# Mutating a nanobody against a minor capsid protein

The target is a minor capsid protein from the Terrabacteria group.

Target sequence: MLPPVPPYLLPDDMEVRVPVEGERGGCFAEPVAIGHVRFIDQAEVRLGAYVFEEGSKGLVVVDARNSEGAFAVPVGSLLSINGEPEVAVVKSVPYRTYRGAVHHWELEVR

Starting nanobody, numbered sequentially along the chain: QVQLVESGGGLVQPGRSLRLSCAASGYTGELRIMAWYRQAPGKQRELVASIYRNGNARYADSVKGRFTISRDNGKNTVYLQMNSLKPEDTAVYYCNVRARNYWGQGTQVTVSS

Predicted starting complex, target first:
């Protein structure tokens, strides 16, 4: 029943490199894109009640329905938000509907 | 419905240049991230370059400094300027609208003496 995040609140796009099991770490899959996400800079969020981990740069909202190409982005993934230098996902929190489906993810990045 | 048409491929000698074009049609929404991929025989398809709506571009290390991606939002077209071509650039080049998984048919680039 909770509606998806409207696309006008998801103005950003990103490319994601997901870690893959390699011979000794540092390997990533080919970049994939997720469109219609929202990056919220840490400075923009400091007015609210949200508590960032130390060194965090901000939060990325990925809507399960309205973010194009959305998936459960794992911790350790590298994100290029709007083509900017990569940031690392340090926390990935699914928010679920009452029926258990993911409504959206909040990705904390550093 | 959505059609992506690549053009501009061909056979060229090492050190020469080519310019690829990809025209998108049948798409009523906003084109956001657009990209060029390539695939050589027997190899995995790889991302060559991507470009965001704001004009920011990302490049594979193997093409940095030689290739330039650009876009014309008024024409729904993305371009790849390929300079200083090398034999290892030989591949089928594909246009892609990222996140929507729309792909063109590809255009062959062959760099050979």
């Amino acid at each position: 029943m909770l509606p998806p995040v409207p696309p006008y609140l998801l103005p950003d796009d990103m490319e994601v490199r997901v870690p893959v099991e390699g011979e000794r770490g540092g390997c990533f899959a080919e970049p994939v894109a997720i469109g219609h996400v929202r990056f919220i800079d840490q400075a923009e969020v400091r007015l609210g009640a949200y508590v960032f981990e130390e060194g965090s740069k901000g939060l990325v909202v990925v809507d399960a329905r309205n973010s194009e190409g959305a998936f459960a982005v794992p911790v350790g993934s590298l994100l290029s938000i709007n083509g900017e230098p990569e940031v690392a996902v340090v926390k990935s929190v699914p928010y679920r509907t009452y029926r258990g489906a993911v409504h959206h993810w909040e990705l904390e990045v550093r | 419905q959505v059609q992506l048409v690549e053009s501009g491929g061909g056979l060229v000698q090492p050190g020469r240049s080519l310019r690829l074009s990809c025209a998108a049609s049948g798409y009523t929404g906003e084109l956001r991230i657009m990209a060029w991929y390539r695939q050589a025989p027997g190899k995995q398809r790889e991302l060559v370059a991507s470009i965001y709506r704001n004009g920011n571009a990302r490049y594979a290390d193997s093409v940095k400094g030689r290739f330039t991606i650009s876009r014309d939002n008024g024409k729904n077209t993305v371009y790849l300027q390929m300079n200083s071509l090398k034999p290892e650039d030989t591949a089928v080049y594909y246009c892609n609208v990222r996140a929507r998984n729309y792909w063109g048919q590809g255009t062959q680039v062959t760099v050979s003496s």

All structures and binding outcomes here are computed predictions, not measurements.

## Trial 1

In what direction, if any, would valine in place of the binder's Asn56 move binding?

Prediction: Sharply downward. In CDR2, Asn56 hydrogen-bonds to the target's Glu84 and Asn82 backbone. Valine keeps only the packing against target Gly83, and nearby binder residues Asn54 and Arg58 lose polar contacts too. The amide probably anchors this network, and the starting design remains the parent.

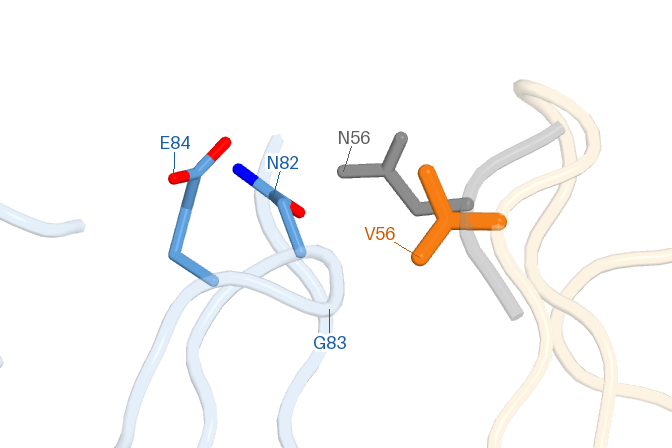
Valine replacing Asn56 near target Asn82, Gly83 and Glu84, with the old side chain gray, the new one orange and target residues blue. Only one of the repeated predictions is pictured each time, with dashes for its possible hydrogen bonds; the description keeps to bonds found in a majority of the models.

## Trial 2

Does threonine in place of Ser50, in CDR2, compromise binding?

Prediction: No, binding is intact. Both hydroxyls hydrogen-bond to the target's Glu15. Threonine adds packing there, while the binder's Tyr52 trades its Glu15 packing for target Met14. With no net benefit, serine stays.

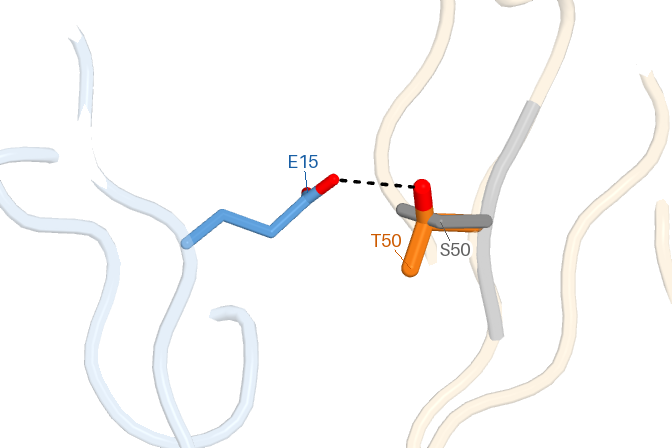
Threonine replacing Ser50 beside target Glu15.

## Trial 3

Could lysine in place of Arg100, in CDR3, give the binder a tighter hold?

Prediction: No, the hold stays similar. Either side chain lies against the target's Glu68 and forms a salt bridge with it, suggesting that any long, positive residue will serve. The parent keeps arginine.

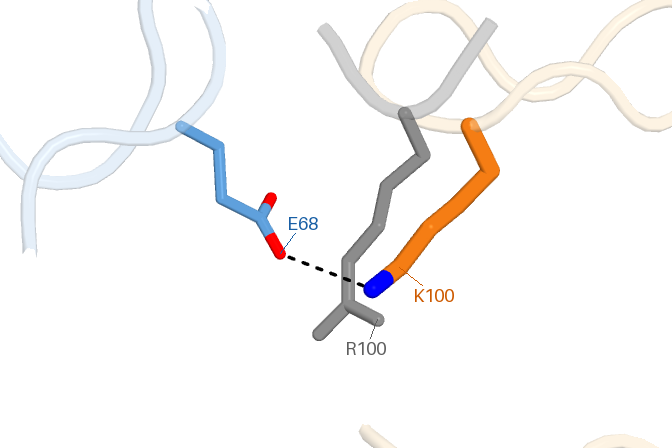
Lysine replacing Arg100 beside target Glu68.

## Trial 4

Is the interaction likely to be reinforced by tyrosine in place of Arg32 in CDR1, plus threonine for Tyr52, methionine for Arg53 and histidine for Arg58 in CDR2?

Prediction: No, likely badly undermined. No reliable binding pose emerges. The parent's Arg32 and Arg58 pair with target Asp13 and Glu86, so removing three arginines and an aromatic ring plausibly costs too much against this acidic surface. The set is dropped.

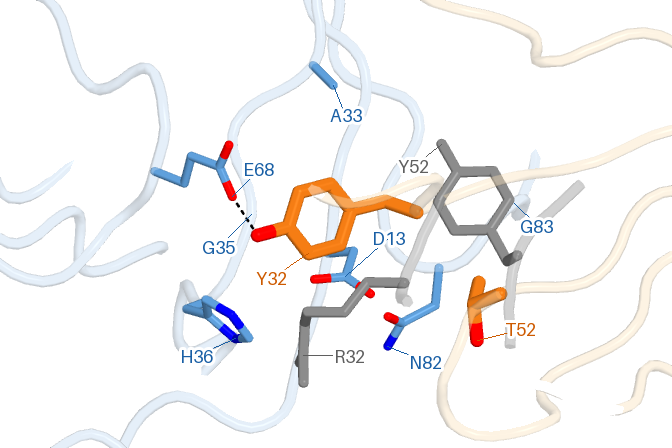
Threonine replacing Tyr52 and tyrosine replacing Arg32, with target Asp13, His36, Asn82 and Gly83.

## Trial 5

Quick check on methionine in place of Arg98, in CDR3: gain, loss, or wash?

Prediction: Gain. Methionine gives up a salt bridge to target Glu15 and a hydrogen bond to the target's Pro31 backbone, but still lies against Glu15, Val32 and Ala33. The binder's Arg58 now pairs with Glu15, and its Ile33 reaches target Met14. A long, nonpolar chain may suit this partly hydrophobic strand when another arginine can supply the charge. This becomes the parent.

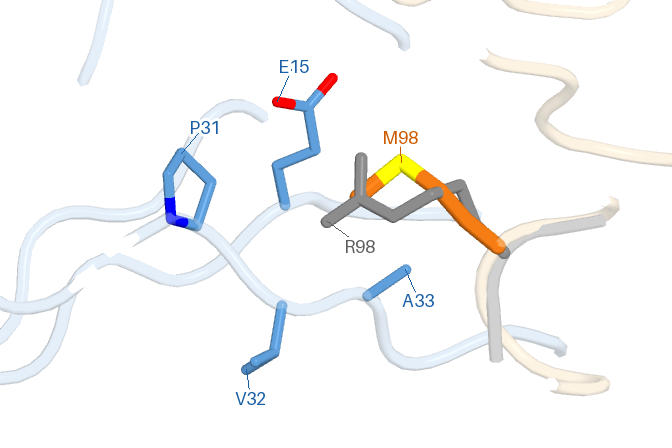
Methionine replacing Arg98 among target Glu15, Pro31, Val32 and Ala33.

## Trial 6

Which way would binding move with threonine in place of Ile33 (CDR1), lysine for Ser50 and valine for Asn54 (CDR2), and threonine for Arg100 (CDR3)?

Prediction: Far downward. The complex cannot be modelled with confidence. The mutations remove Asn54's hydrogen bond to target Asn82 and Arg100's salt bridge to target Glu68, and lysine may crowd the small serine's site. No single cause stands out, and none is kept.

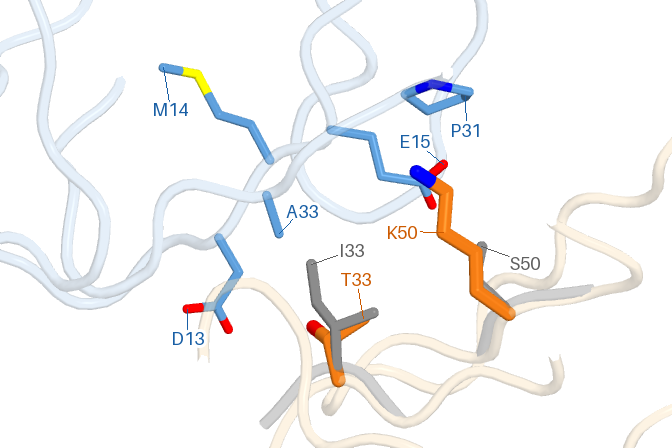
Threonine replacing Ile33 and lysine replacing Ser50, overlaid on the parent's pose near target Asp13, Met14 and Glu15.

## Trial 7

Does threonine in place of Met98, in CDR3, compromise binding?

Prediction: Yes, binding is compromised. Threonine touches target Glu68 instead of Glu15, Val32 and Ala33, and a new hydrogen bond from binder Tyr27 to Glu68 does not compensate. Arginine and methionine both cover that patch, so length seems to matter. Met98 stays.

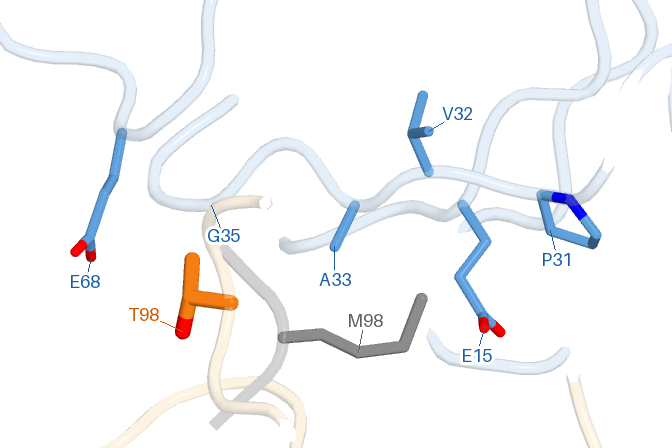
Threonine replacing Met98, with target Glu15, Val32, Ala33 and Glu68.

## Trial 8

Could lysine in place of Arg53, in CDR2, tighten the hold?

Prediction: No, the hold is much the same. Lysine keeps the hydrogen bond to the target's Pro11 backbone but drops a salt bridge to Asp13. That bridge appears dispensable, perhaps because binder Arg32 also pairs with Asp13. The parent is unchanged.

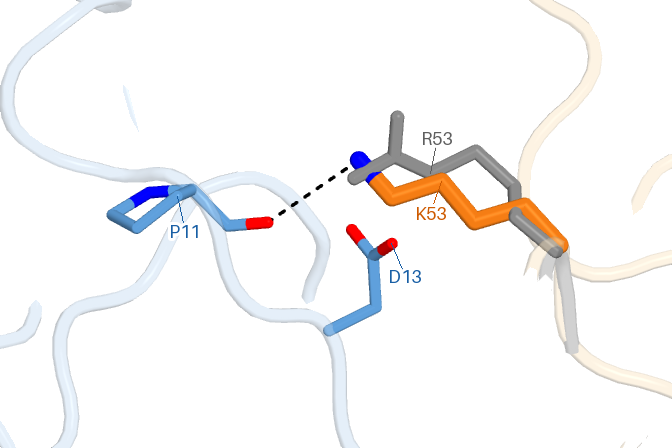
Lysine replacing Arg53 near target Pro11 and Asp13.

## Trial 9

Is glutamine in place of Tyr52, in CDR2, likely to reinforce the interaction?

Prediction: No, it likely undermines it severely, leaving no dependable pose. Tyrosine rests against target Asp13, Glu15, Asn82 and Gly83, and hydrogen-bonds to Glu15 and the Ser80 backbone. Glutamine can form hydrogen bonds, but presumably cannot replace the ring's broad face. Tyrosine stays.

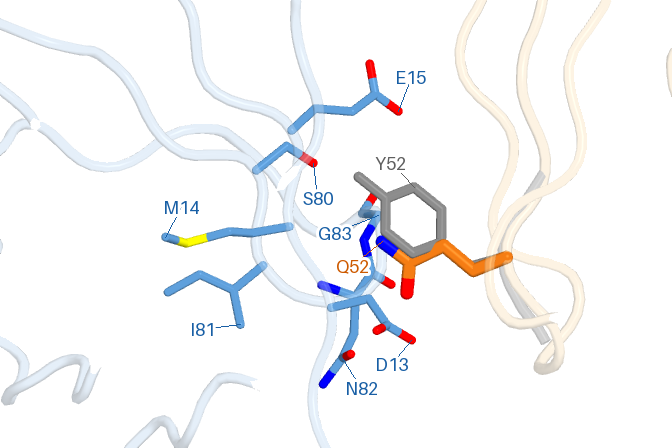
Glutamine replacing Tyr52, overlaid on the parent's pose near target Asp13, Glu15, Ser80 and Asn82.

## Trial 10

Phenylalanine in place of Tyr52, in CDR2: gain, loss, or wash?

Prediction: Wash. Tyrosine's hydrogen bonds disappear, but the ring keeps its packing and adds target Met14. Set beside glutamine, this suggests that the ring matters more than the hydroxyl. The parent keeps tyrosine.

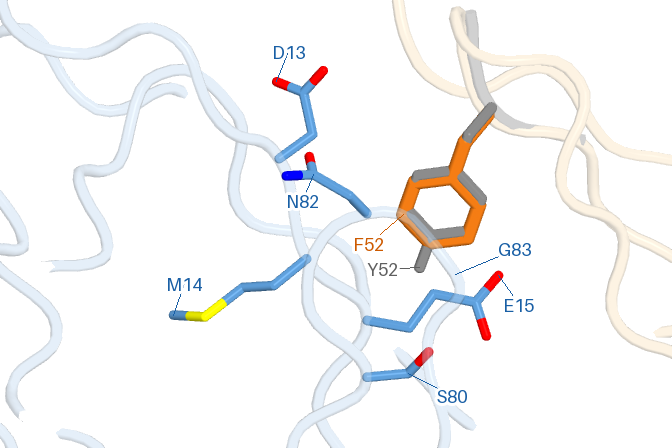
Phenylalanine replacing Tyr52 among target Asp13, Met14, Glu15 and Asn82.

## Trial 11

Where would binding go with lysine in place of Arg32 and phenylalanine for Ile33 in CDR1, plus glutamine for Arg53 and tyrosine for Arg58 in CDR2?

Prediction: Steeply downward. No trustworthy pose is found. The parent's Arg58 bridges target Glu15 and Glu86, which neutral tyrosine cannot do. That loss may contribute, though it is not isolated, and the set is discarded.

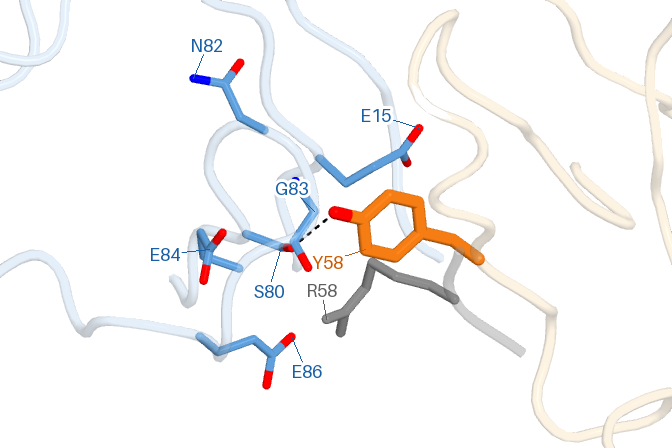
Tyrosine replacing Arg58 near target Glu15, Ser80 and Glu86.

## Trial 12

Is binding compromised by valine in place of both Ile33 and Met34 in CDR1, with phenylalanine for Tyr52 and lysine for Arg53 in CDR2?

Prediction: It isn't; it is strengthened. Val33 still touches target Asp13, while contact with target Met14 passes to Phe52. Lys53 keeps the hydrogen bond to the target's Pro11 backbone, and position 34 has no lasting target contact before or after.

The two CDR2 mutations are each neutral alone, so the valines or the combination may be responsible, but the contacts do not explain the gain. All four enter the new parent.

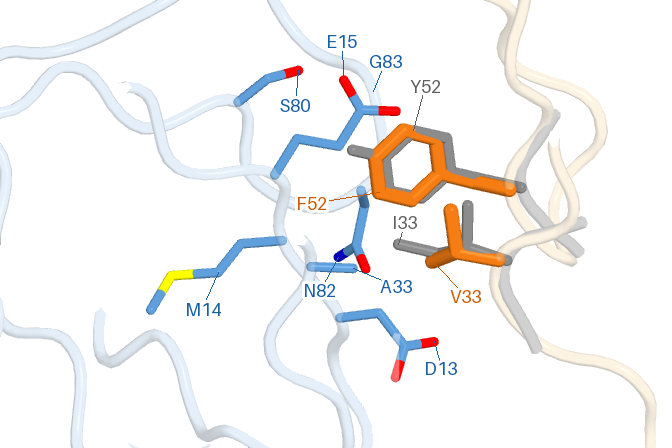
Phenylalanine replacing Tyr52 and valine replacing Ile33, near target Asp13, Met14 and Glu15.

## Trial 13

Could lysine in place of Arg32 and phenylalanine for Val33 (CDR1), leucine for Arg58 (CDR2) and tyrosine for Arg100 (CDR3) give a tighter hold?

Prediction: No, a much looser one. The binder shifts, and salt bridges to target Asp13, Glu15, Glu68 and Glu86 vanish. Lys32 and Tyr100 make no lasting contact, and Met98 slips off target Glu15 and Val32. New packing by Phe33 and Leu58 seems a poor trade, and the parent stands.

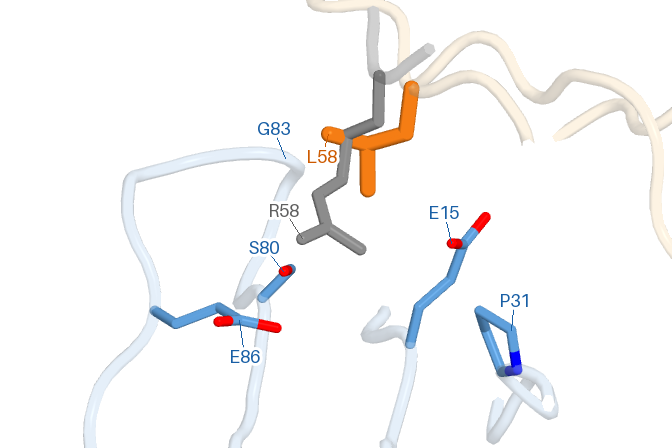
Leucine replacing Arg58 near target Glu15, Gly83 and Glu86.

## Trial 14

Are threonine in place of Ser50, leucine for Phe52, glycine for Asn56 and serine for Arg58, all in CDR2, likely to reinforce the interaction?

Prediction: No, they likely weaken it greatly. The pose becomes uncertain. Thr50 is tolerated alone in an earlier parent, so suspicion falls on losing the ring, the amide and the charge that face the target's stretch from Ser80 to Glu86. None carries forward.

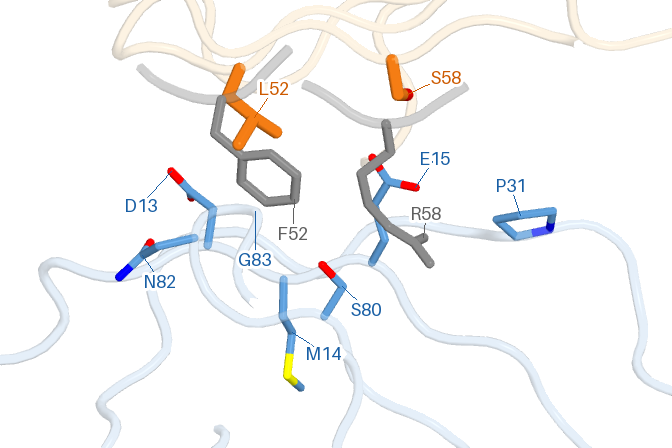
Leucine replacing Phe52 and serine replacing Arg58, near target Glu15, Ser80, Asn82 and Gly83.

## Trial 15

Isoleucine in place of Arg32 (CDR1), tryptophan for Phe52 and leucine for Arg58 (CDR2), and valine for Ala99 (CDR3): gain, loss, or wash?

Prediction: A large loss, with no convincing pose. Two salt-bridging arginines go, and extra bulk arrives both at the ring and where Ala99 meets target Ala33, Ile34 and Glu68. Lost charge or crowding could be responsible. The parent stays.

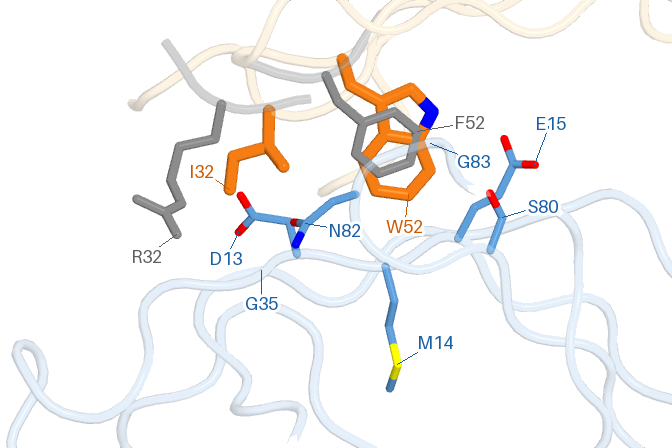
Tryptophan replacing Phe52 and isoleucine replacing Arg32, near target Asp13, Met14 and Glu15.

## Trial 16

In what direction would methionine in place of Arg32 (CDR1), with phenylalanine for Ser50, aspartate for Phe52 and tyrosine for Arg58 (CDR2), move binding?

Prediction: Strongly downward. The variant has no credible pose and is set aside. Besides removing two positive charges, it puts an acid where the ring meets target Asp13 and Glu15, which probably invites repulsion.

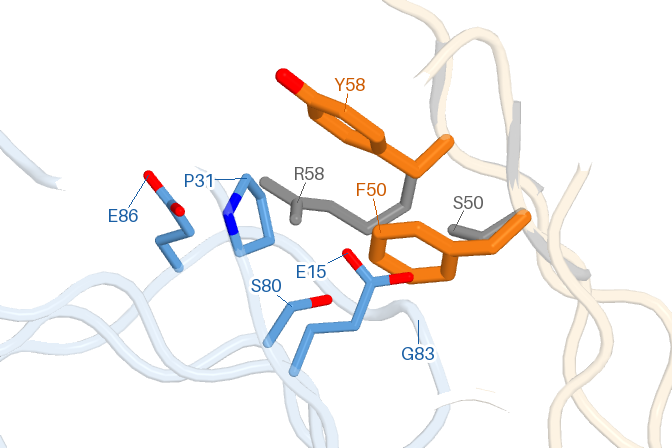
Tyrosine replacing Arg58 and phenylalanine replacing Ser50, overlaid on the parent's pose near target Glu15, Ser80 and Glu86.

## Trial 17

Does tryptophan in place of Phe52, in CDR2, compromise binding on its own?

Prediction: Yes, heavily. Tryptophan still meets target Asp13, Glu15, Asn82 and Gly83, losing only Met14. The contacts hardly explain so large a drop, though the double ring may fit poorly where a single ring sits well. Phe52 stays.

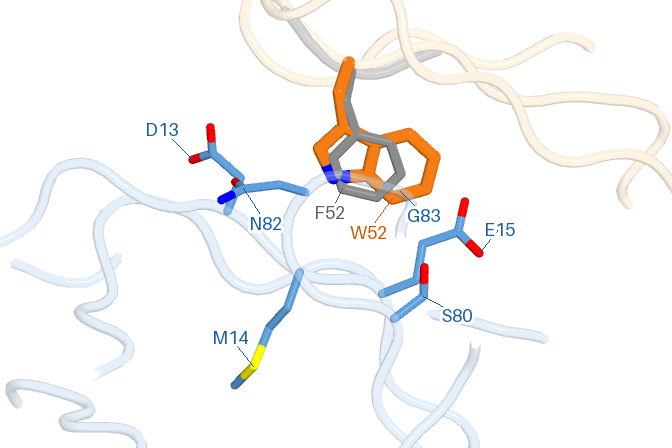
Tryptophan replacing Phe52 among target Asp13, Met14, Glu15 and Asn82.

## Trial 18

Could glutamate in place of Ser50, asparagine for Phe52, tyrosine for Asn56 and leucine for Arg58, all in CDR2, tighten the hold?

Prediction: No, it becomes far looser. No pose is reliable. Glutamate would bring a like charge toward target Glu15 just as Arg58's countercharge disappears, and the ring at 52 and amide at 56 are gone too. Any of these could hurt, and the parent remains.

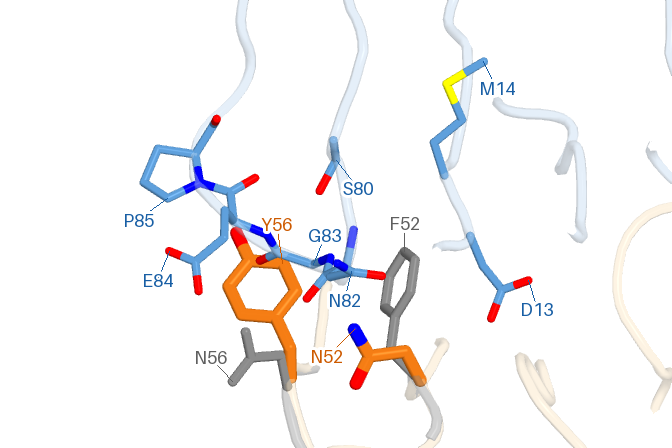
Asparagine replacing Phe52 and tyrosine replacing Asn56, overlaid on the parent's pose near target Asp13, Asn82 and Glu84.

## Trial 19

Is the interaction likely to be reinforced by glycine in place of Arg32 and aspartate for Val33 (CDR1), arginine for Lys53 (CDR2) and asparagine for Arg100 (CDR3)?

Prediction: No, likely seriously undermined. Where the binder sits is unclear. Arginine at 53 is tolerated in earlier parents, so likelier causes are the lost partners for target Asp13 and Glu68, and the new acid beside Asp13. The set is not kept.

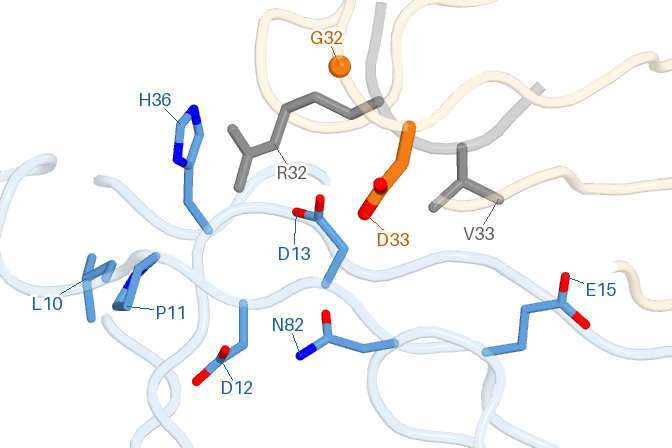
Glycine replacing Arg32 and aspartate replacing Val33, near target Pro11, Asp13 and His36.

## What this target wants

The best design comes from trial 12 and carries Val33, Val34, Phe52, Lys53 and Met98. Its modelled interface is confident, and it is predicted to bind far better than the start.

Final sequence: QVQLVESGGGLVQPGRSLRLSCAASGYTGELRVVAWYRQAPGKQRELVASIFKNGNARYADSVKGRFTISRDNGKNTVYLQMNSLKPEDTAVYYCNVMARNYWGQGTQVTVSS

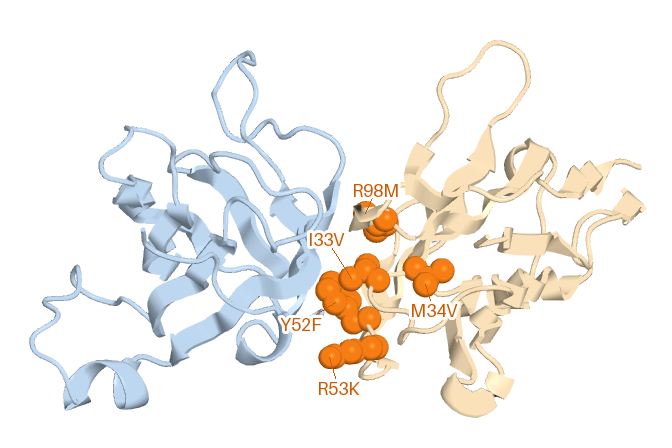
The final complex, with the target pale blue, the binder pale orange and side chains that differ from the start as orange spheres.

The predictions favor a single aromatic ring at binder position 52, either phenylalanine or tyrosine, against the target's Asp13 to Glu15 strand and its Asn82 and Gly83. They favor asparagine at 56 for hydrogen bonding, a small hydroxyl at 50 facing target Glu15, and methionine at 98 over target Val32 and Ala33.

Positive charges should meet the target's acids: Arg32 at Asp13, Arg58 at Glu15 and Glu86, and arginine or lysine at 100 for Glu68. Either also serves at 53. Every variant replacing Arg32 or Arg58 fares far worse, though neither is mutated alone.

The predictions argue against glutamine or tryptophan at 52, valine at 56 and threonine at 98. With less certainty, since these come only in combinations, they also discourage new acids near target Asp13 and Glu15, and removing several positive charges at once.